User: The target is a LysM domain-containing protein from Streptosporangiaceae, possibly a single domain of it. Where does this minibinder sit on it?

Target: MRTRKWALPAATMLTTALLAGFAPAAYAVPDGCTTSVNGSTAESRCTGGTGQHQVAITVLHVNPSVGYVYNIGPWVSPGQVSSASIPPGTIISIRVNKR

Starting binder: QHLGRFFYHHIMVFISERTFNKYSDLSKEEFVEVVLEENGVEDPEEREAYSEVIEMAYEDLHQ

This is the structural model for those sequences.
């Protein structure tokens, strides 16, 4: 059955590793990220972390000669919304890019 | 018509079936560059963002 693995003492060890003259690596990327659709706009929101995030949209155009259309929103900090218009067609994915 | 007016200063990227077929045998990095060139993506920040998107498209193609 089951295994929930969870690891966690690793997190504790990271905090105790800070006792000496070395710093643990912090995750310097946005965290707690979700996407949503608001009307004809896709949005990316991240609740924490550092760095920047942006929404990235993939649409399959109804015209076979066009193929796939990709749009991106601006890079923004956690707590801010990145948004971009959704091109006409079938939404294939809405993702969050992080840096 | 056009994807909209050029007032955006922001480019969408298109990858047609023909483009996928023509360049599917390139490496990921080469494919990204060809697609960026075909779409006229010159701004460094846009190139960085679209590079990630195009890499994902490449990976999906070769899955």

Expert: It lies along an exposed strand, where binder V13 and I15 form backbone hydrogen bonds with target Y70 and Y68. The binder's third helix covers target Y70 and I72 and reaches R95 and R99. All structures and effects on binding here are computed, not measured.

User: Call the best design so far the parent sequence. True or false: V13→L + A49→I is predicted to cost some binding.

Expert: True, a great deal. Binder V13 pairs with and rests against target Y70, while A49, in the third helix, only grazes target Q54, I72, W75 and N97. The new design has no reliable placement. Added bulk may be responsible, but neither mutation can be singled out.

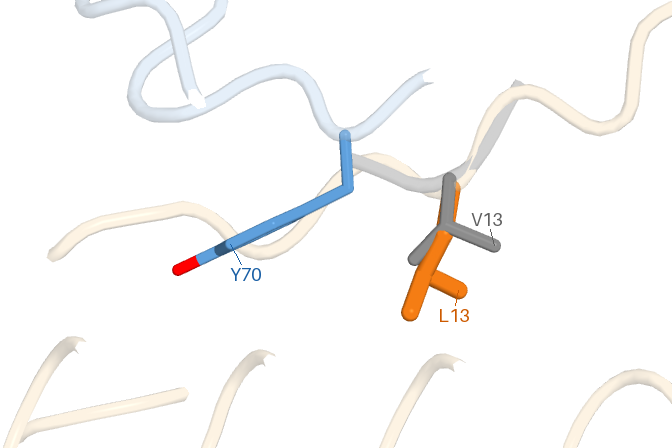
V13→L beside target Y70, with the old side chain gray, the new one orange and target residues blue. Here and below, any dashes link polar atoms that lie close in one sampled model; the text counts only contacts that most of the models share.

User: Where does D60→N stand against the parent sequence in predicted binding?

Expert: Behind it. Binder D60, in the third helix, forms a salt bridge with target R95, whereas neutral asparagine finds no lasting partner. Binder F20 also leaves target Y68, and binder A57 leaves target Y70, suggesting that the charge helps seat this version of the binder.

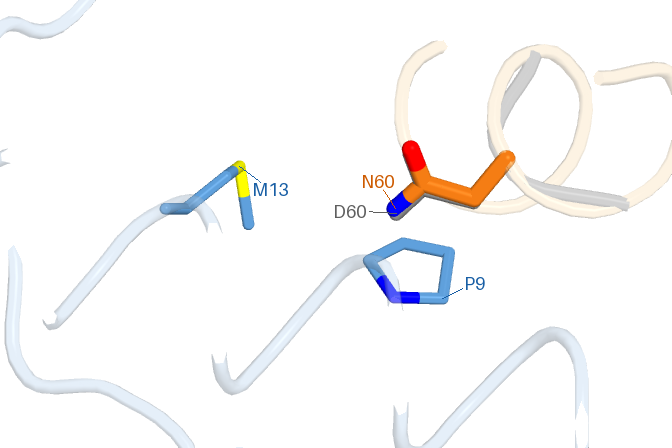
D60→N with target P9 and M13, the old binder laid onto the new pose.

User: Which direction does modelled binding move with H10→N?

Expert: Sharply downward. From a binder loop, H10 hydrogen bonds to target N71 and the backbone of I72. With asparagine, the binder's position becomes uncertain. The shorter side chain may be unable to reach the same partners.

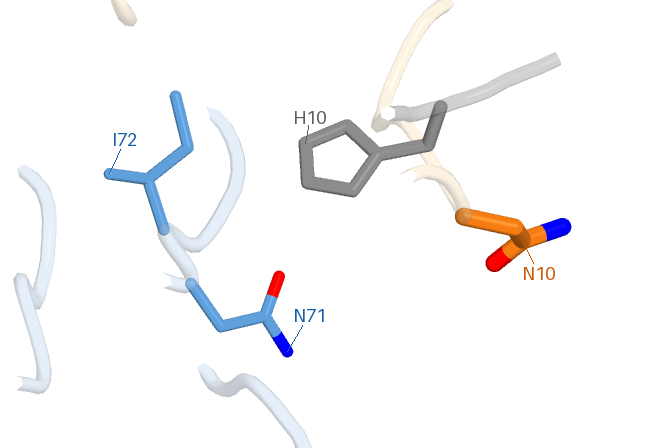
H10→N with target N71 and I72.

User: True or false: F20→M is expected to weaken binding.

Expert: True, severely. Binder F20, in the first helix, lies against target Y68, and methionine leaves no dependable bound arrangement. A flexible chain probably replaces a flat ring poorly against that tyrosine.

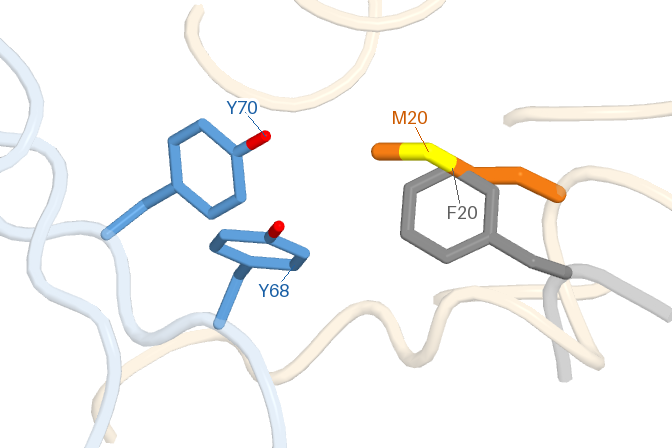
F20→M with target Y68 and Y70.

User: How does E17→P + D60→N compare with the parent sequence?

Expert: It is ahead in predicted binding and becomes the parent sequence. Binder E17, in the first helix, has no regular contact, while proline brushes target P64, S65, V66 and G67. Binder position 60 again loses its salt bridge to target R95. Since D60→N alone does harm, the gain appears to depend on proline, at least in this pairing. Its rigid ring may steady the start of the helix.

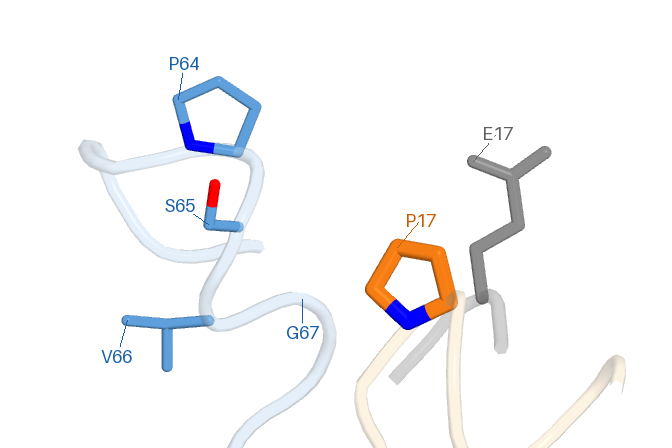
E17→P with target P64, S65, V66 and G67.

User: Which way does predicted binding go with M12→P?

Expert: Far downward. Binder M12, just before the strand, nestles against target V69, N71 and P87. The proline design cannot be placed with confidence. Proline probably gives up that reach and restricts the backbone where strand pairing begins.

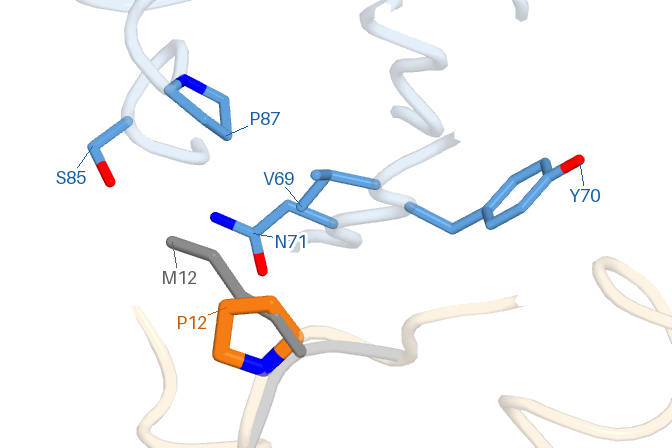
M12→P with target V69, Y70, N71, S85 and P87.

User: True or false: E45→R costs binding in the predictions.

Expert: True, and heavily. Binder E45, in the third helix, lightly touches target R99, and arginine keeps no stable contact. Repulsion between positive charges is plausible, but binder E48 gains a salt bridge to target R99, so the contacts don't explain the size of the loss.

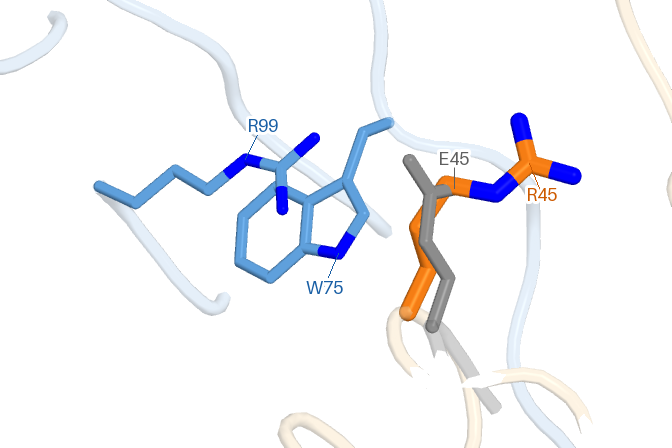
E45→R with target W75 and R99.

User: Where does I11→L stand in computed binding?

Expert: Far behind the parent sequence. Binder I11, a loop residue, has no persistent target contact, and leucine merely skims target N71. That small difference leaves the drop unexplained.

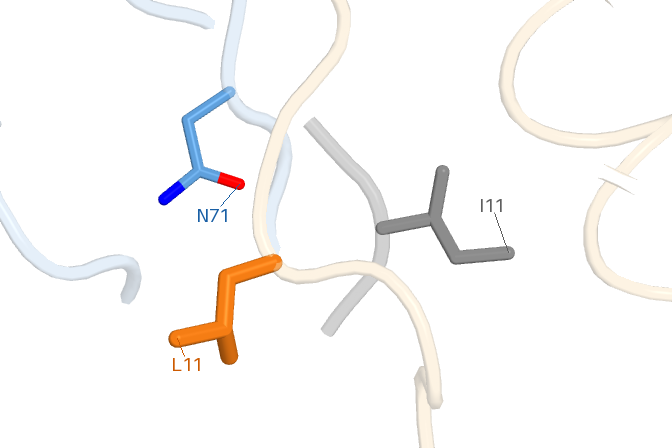
I11→L with target N71.

User: In which direction is binding expected to move with S24→K?

Expert: Upward, and the mutation is carried forward. Neither side chain at this position in the binder's first helix holds on to the target. Elsewhere, binder E45 comes to rest against target W75, so the benefit is presumably indirect.

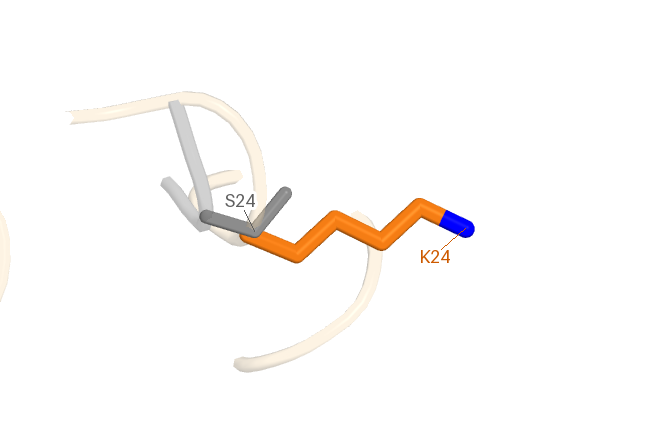
S24→K, with no target residue close enough to draw.

User: True or false: Y50→W would lower predicted binding.

Expert: False; it rises, and W50 joins the parent sequence. Binder Y50, in the third helix, hydrogen bonds to the backbone of target Y70 and leans on Y70 and I72. Tryptophan has no consistent contact, and the binder shifts. Binder P17, F20 and V53 gain packing against target G67, Y68 and I72, respectively. Binder I15 loses its packing with target Y70, and binder E45 parts from target W75 and R99. The gain may come from this overall reseating.

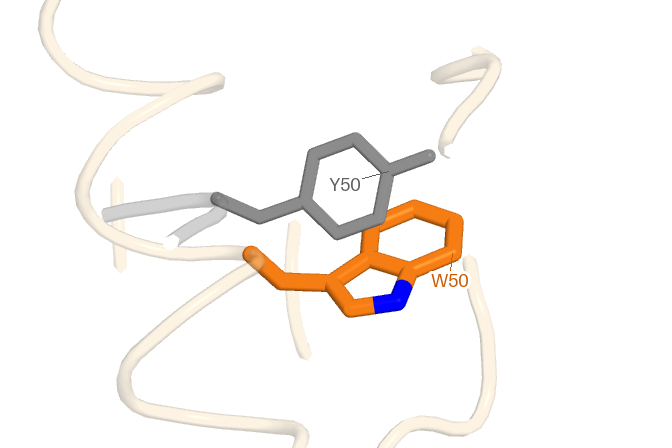
Y50→W, the old binder laid onto the new pose, with no target residue close enough to draw.

User: How does V13→M stand relative to the parent sequence?

Expert: Far behind in modelled binding. Binder V13 pairs its backbone with target Y70, and methionine yields no trustworthy complex. Valine branches close to the backbone, which suits strands. Losing that shape could explain this result and would also fit the earlier design containing V13→L.

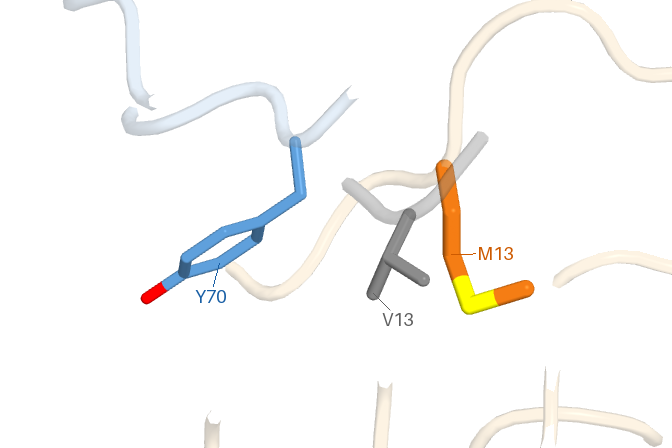
V13→M with target Y70.

User: Which direction does computed binding take with M12→L?

Expert: It stays about flat, and the parent sequence keeps methionine. Both binder side chains sit against target V69 and N71, suggesting that either aliphatic chain of this size can fill the spot.

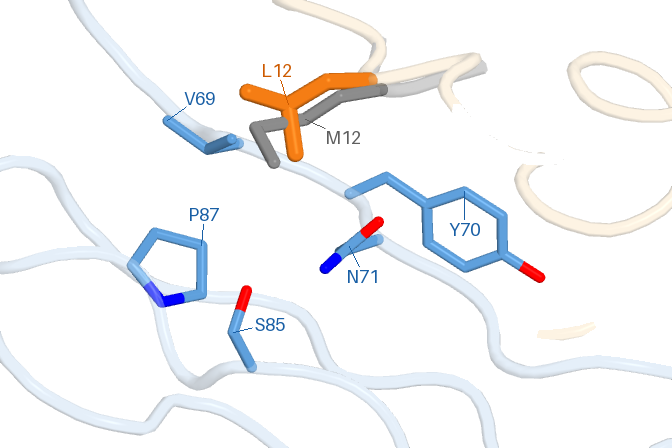
M12→L with target V69, Y70, N71, S85 and P87.

User: True or false: N60→E is predicted to give up some binding.

Expert: True, a large amount. In the current parent sequence, binder N60 hydrogen bonds to target Y70 and N97 and lies against R95. Glutamate leaves the binder without a convincing position. Although it restores a negative charge near target R95, it is longer and lacks asparagine's hydrogen bond donor, which may spoil the fit.

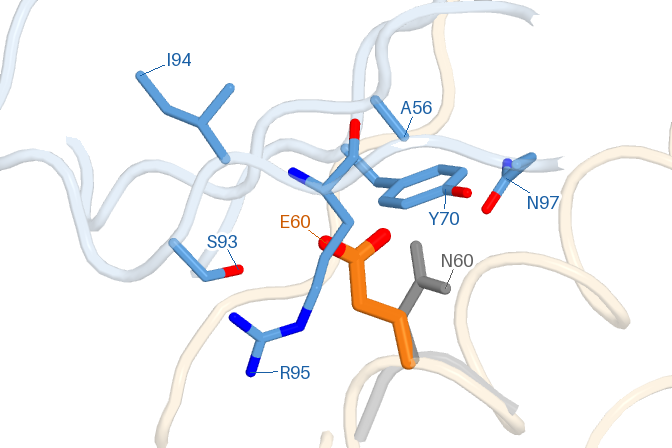
N60→E with target residues including Y70, R95 and N97, the variant laid onto the earlier design's pose.

User: Where does N60→M fall in predicted binding?

Expert: Far behind the parent sequence. Methionine trades the contacts with target Y70, R95 and N97 for packing against Y68, and the binder moves. Binder M12 gains packing with target P87, as do binder I15 and W50 with target Y70. However, binder H10 loses its hydrogen bond to target N71, and binder F20 leaves target Y68. The added packing apparently cannot make up for these losses.

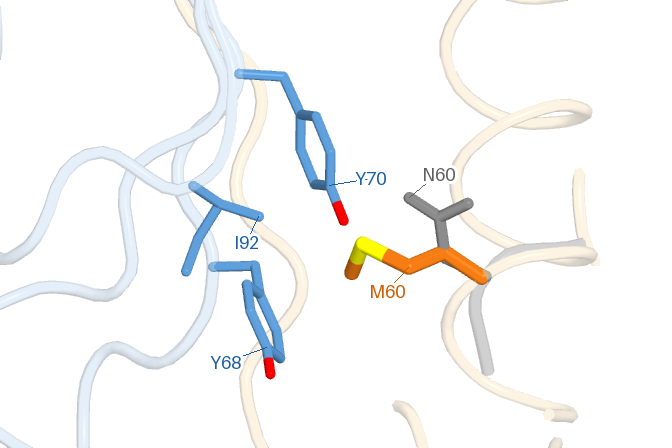
N60→M with target Y68, Y70 and I92, the old binder laid onto the new pose.

User: Which way does I11→V move expected binding?

Expert: Steeply downward. Binder I11 now just brushes target N71 and I72, yet the smaller valine gives no reliable docking. Those faint contacts explain little. As leucine also fares badly, isoleucine's exact shape may support the loop carrying binder H10 and M12.

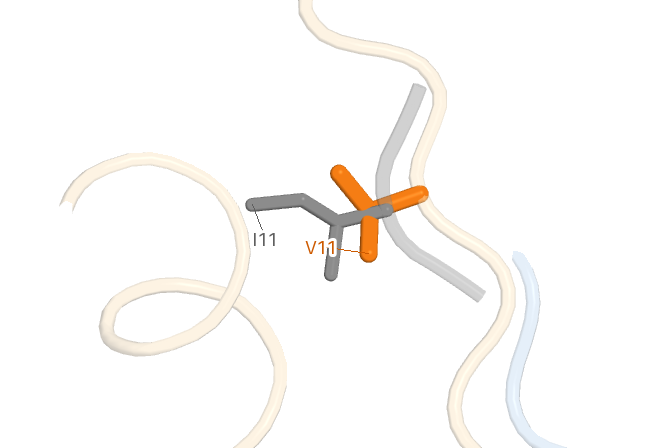
I11→V, with no target residue close enough to draw.

User: True or false: M12→Y reduces modelled binding.

Expert: True, greatly. Binder M12 fits against target V69 and N71, while the tyrosine design has no clear bound position. Given that leucine is tolerated, a broad, rigid ring may be too bulky here.

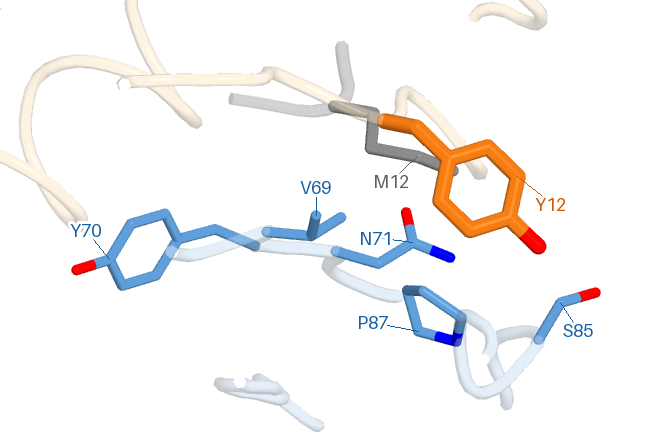
M12→Y with target V69, Y70, N71, S85 and P87.

User: Where does M56→I + N60→T stand against the parent sequence?

Expert: Far behind in predicted binding. Binder M56 rests on target N97, and binder N60 engages target Y70, R95 and N97. With both replaced, the complex is uncertain. Both new side chains branch near the backbone, which could strain the third helix, but their effects cannot be separated.

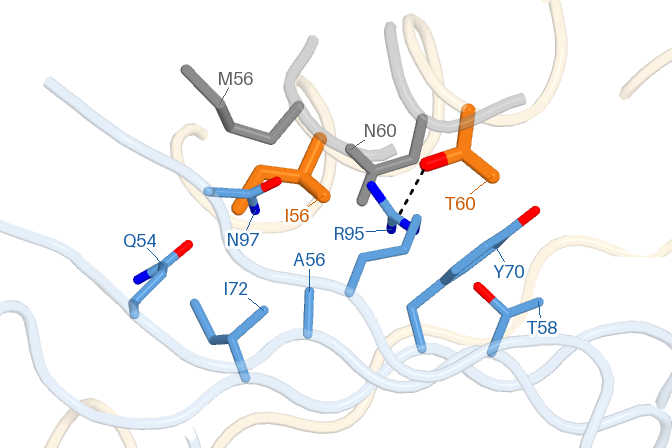
M56→I + N60→T with target residues including Y70, R95 and N97.

User: Which design is best overall?

Expert: The one carrying E17→P + S24→K + Y50→W + D60→N. Its predicted binding is far better than the starting binder's, and its interface is modelled with confidence.

Final binder: QHLGRFFYHHIMVFISPRTFNKYKDLSKEEFVEVVLEENGVEDPEEREAWSEVIEMAYENLHQ

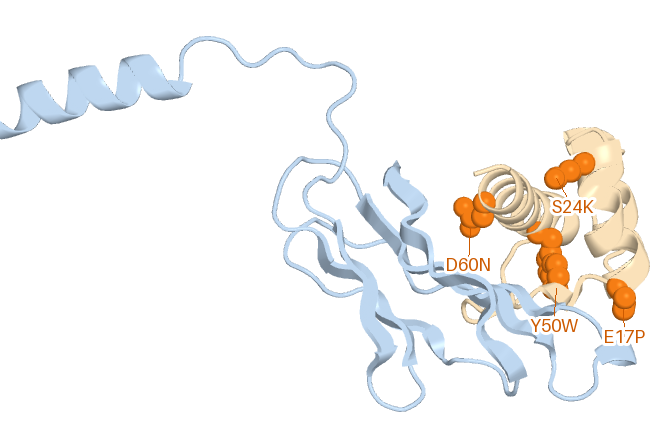
The final complex, with the target pale blue, the binder pale orange and side chains that differ from the start as orange spheres.

User: What does this target want from a binder?

Expert: The predictions favor a strand that pairs binder V13 and I15 with the backbone of target Y70 and Y68, with valine preferred at 13. In the preceding loop, they favor histidine at 10 to hydrogen bond with target N71, isoleucine at 11, and methionine or leucine at 12 against target V69 and N71. Binder F14 also covers target V69.

In the first helix, they favor proline at 17 against target G67 and an aromatic ring at 20 against target Y68. In the third, nonpolar binder V53 and A57 cover target Y70, and binder M56 meets target N97. Position 60 suits a short polar side chain near target R95: aspartate in the starting design, asparagine in the final one. Binder K24 and W50 seem to help indirectly.

The predictions disfavor proline or tyrosine at binder position 12, methionine at 13, 20 or 60, glutamate at 60, arginine at 45, and even the modest substitutions tried at 10 and 11.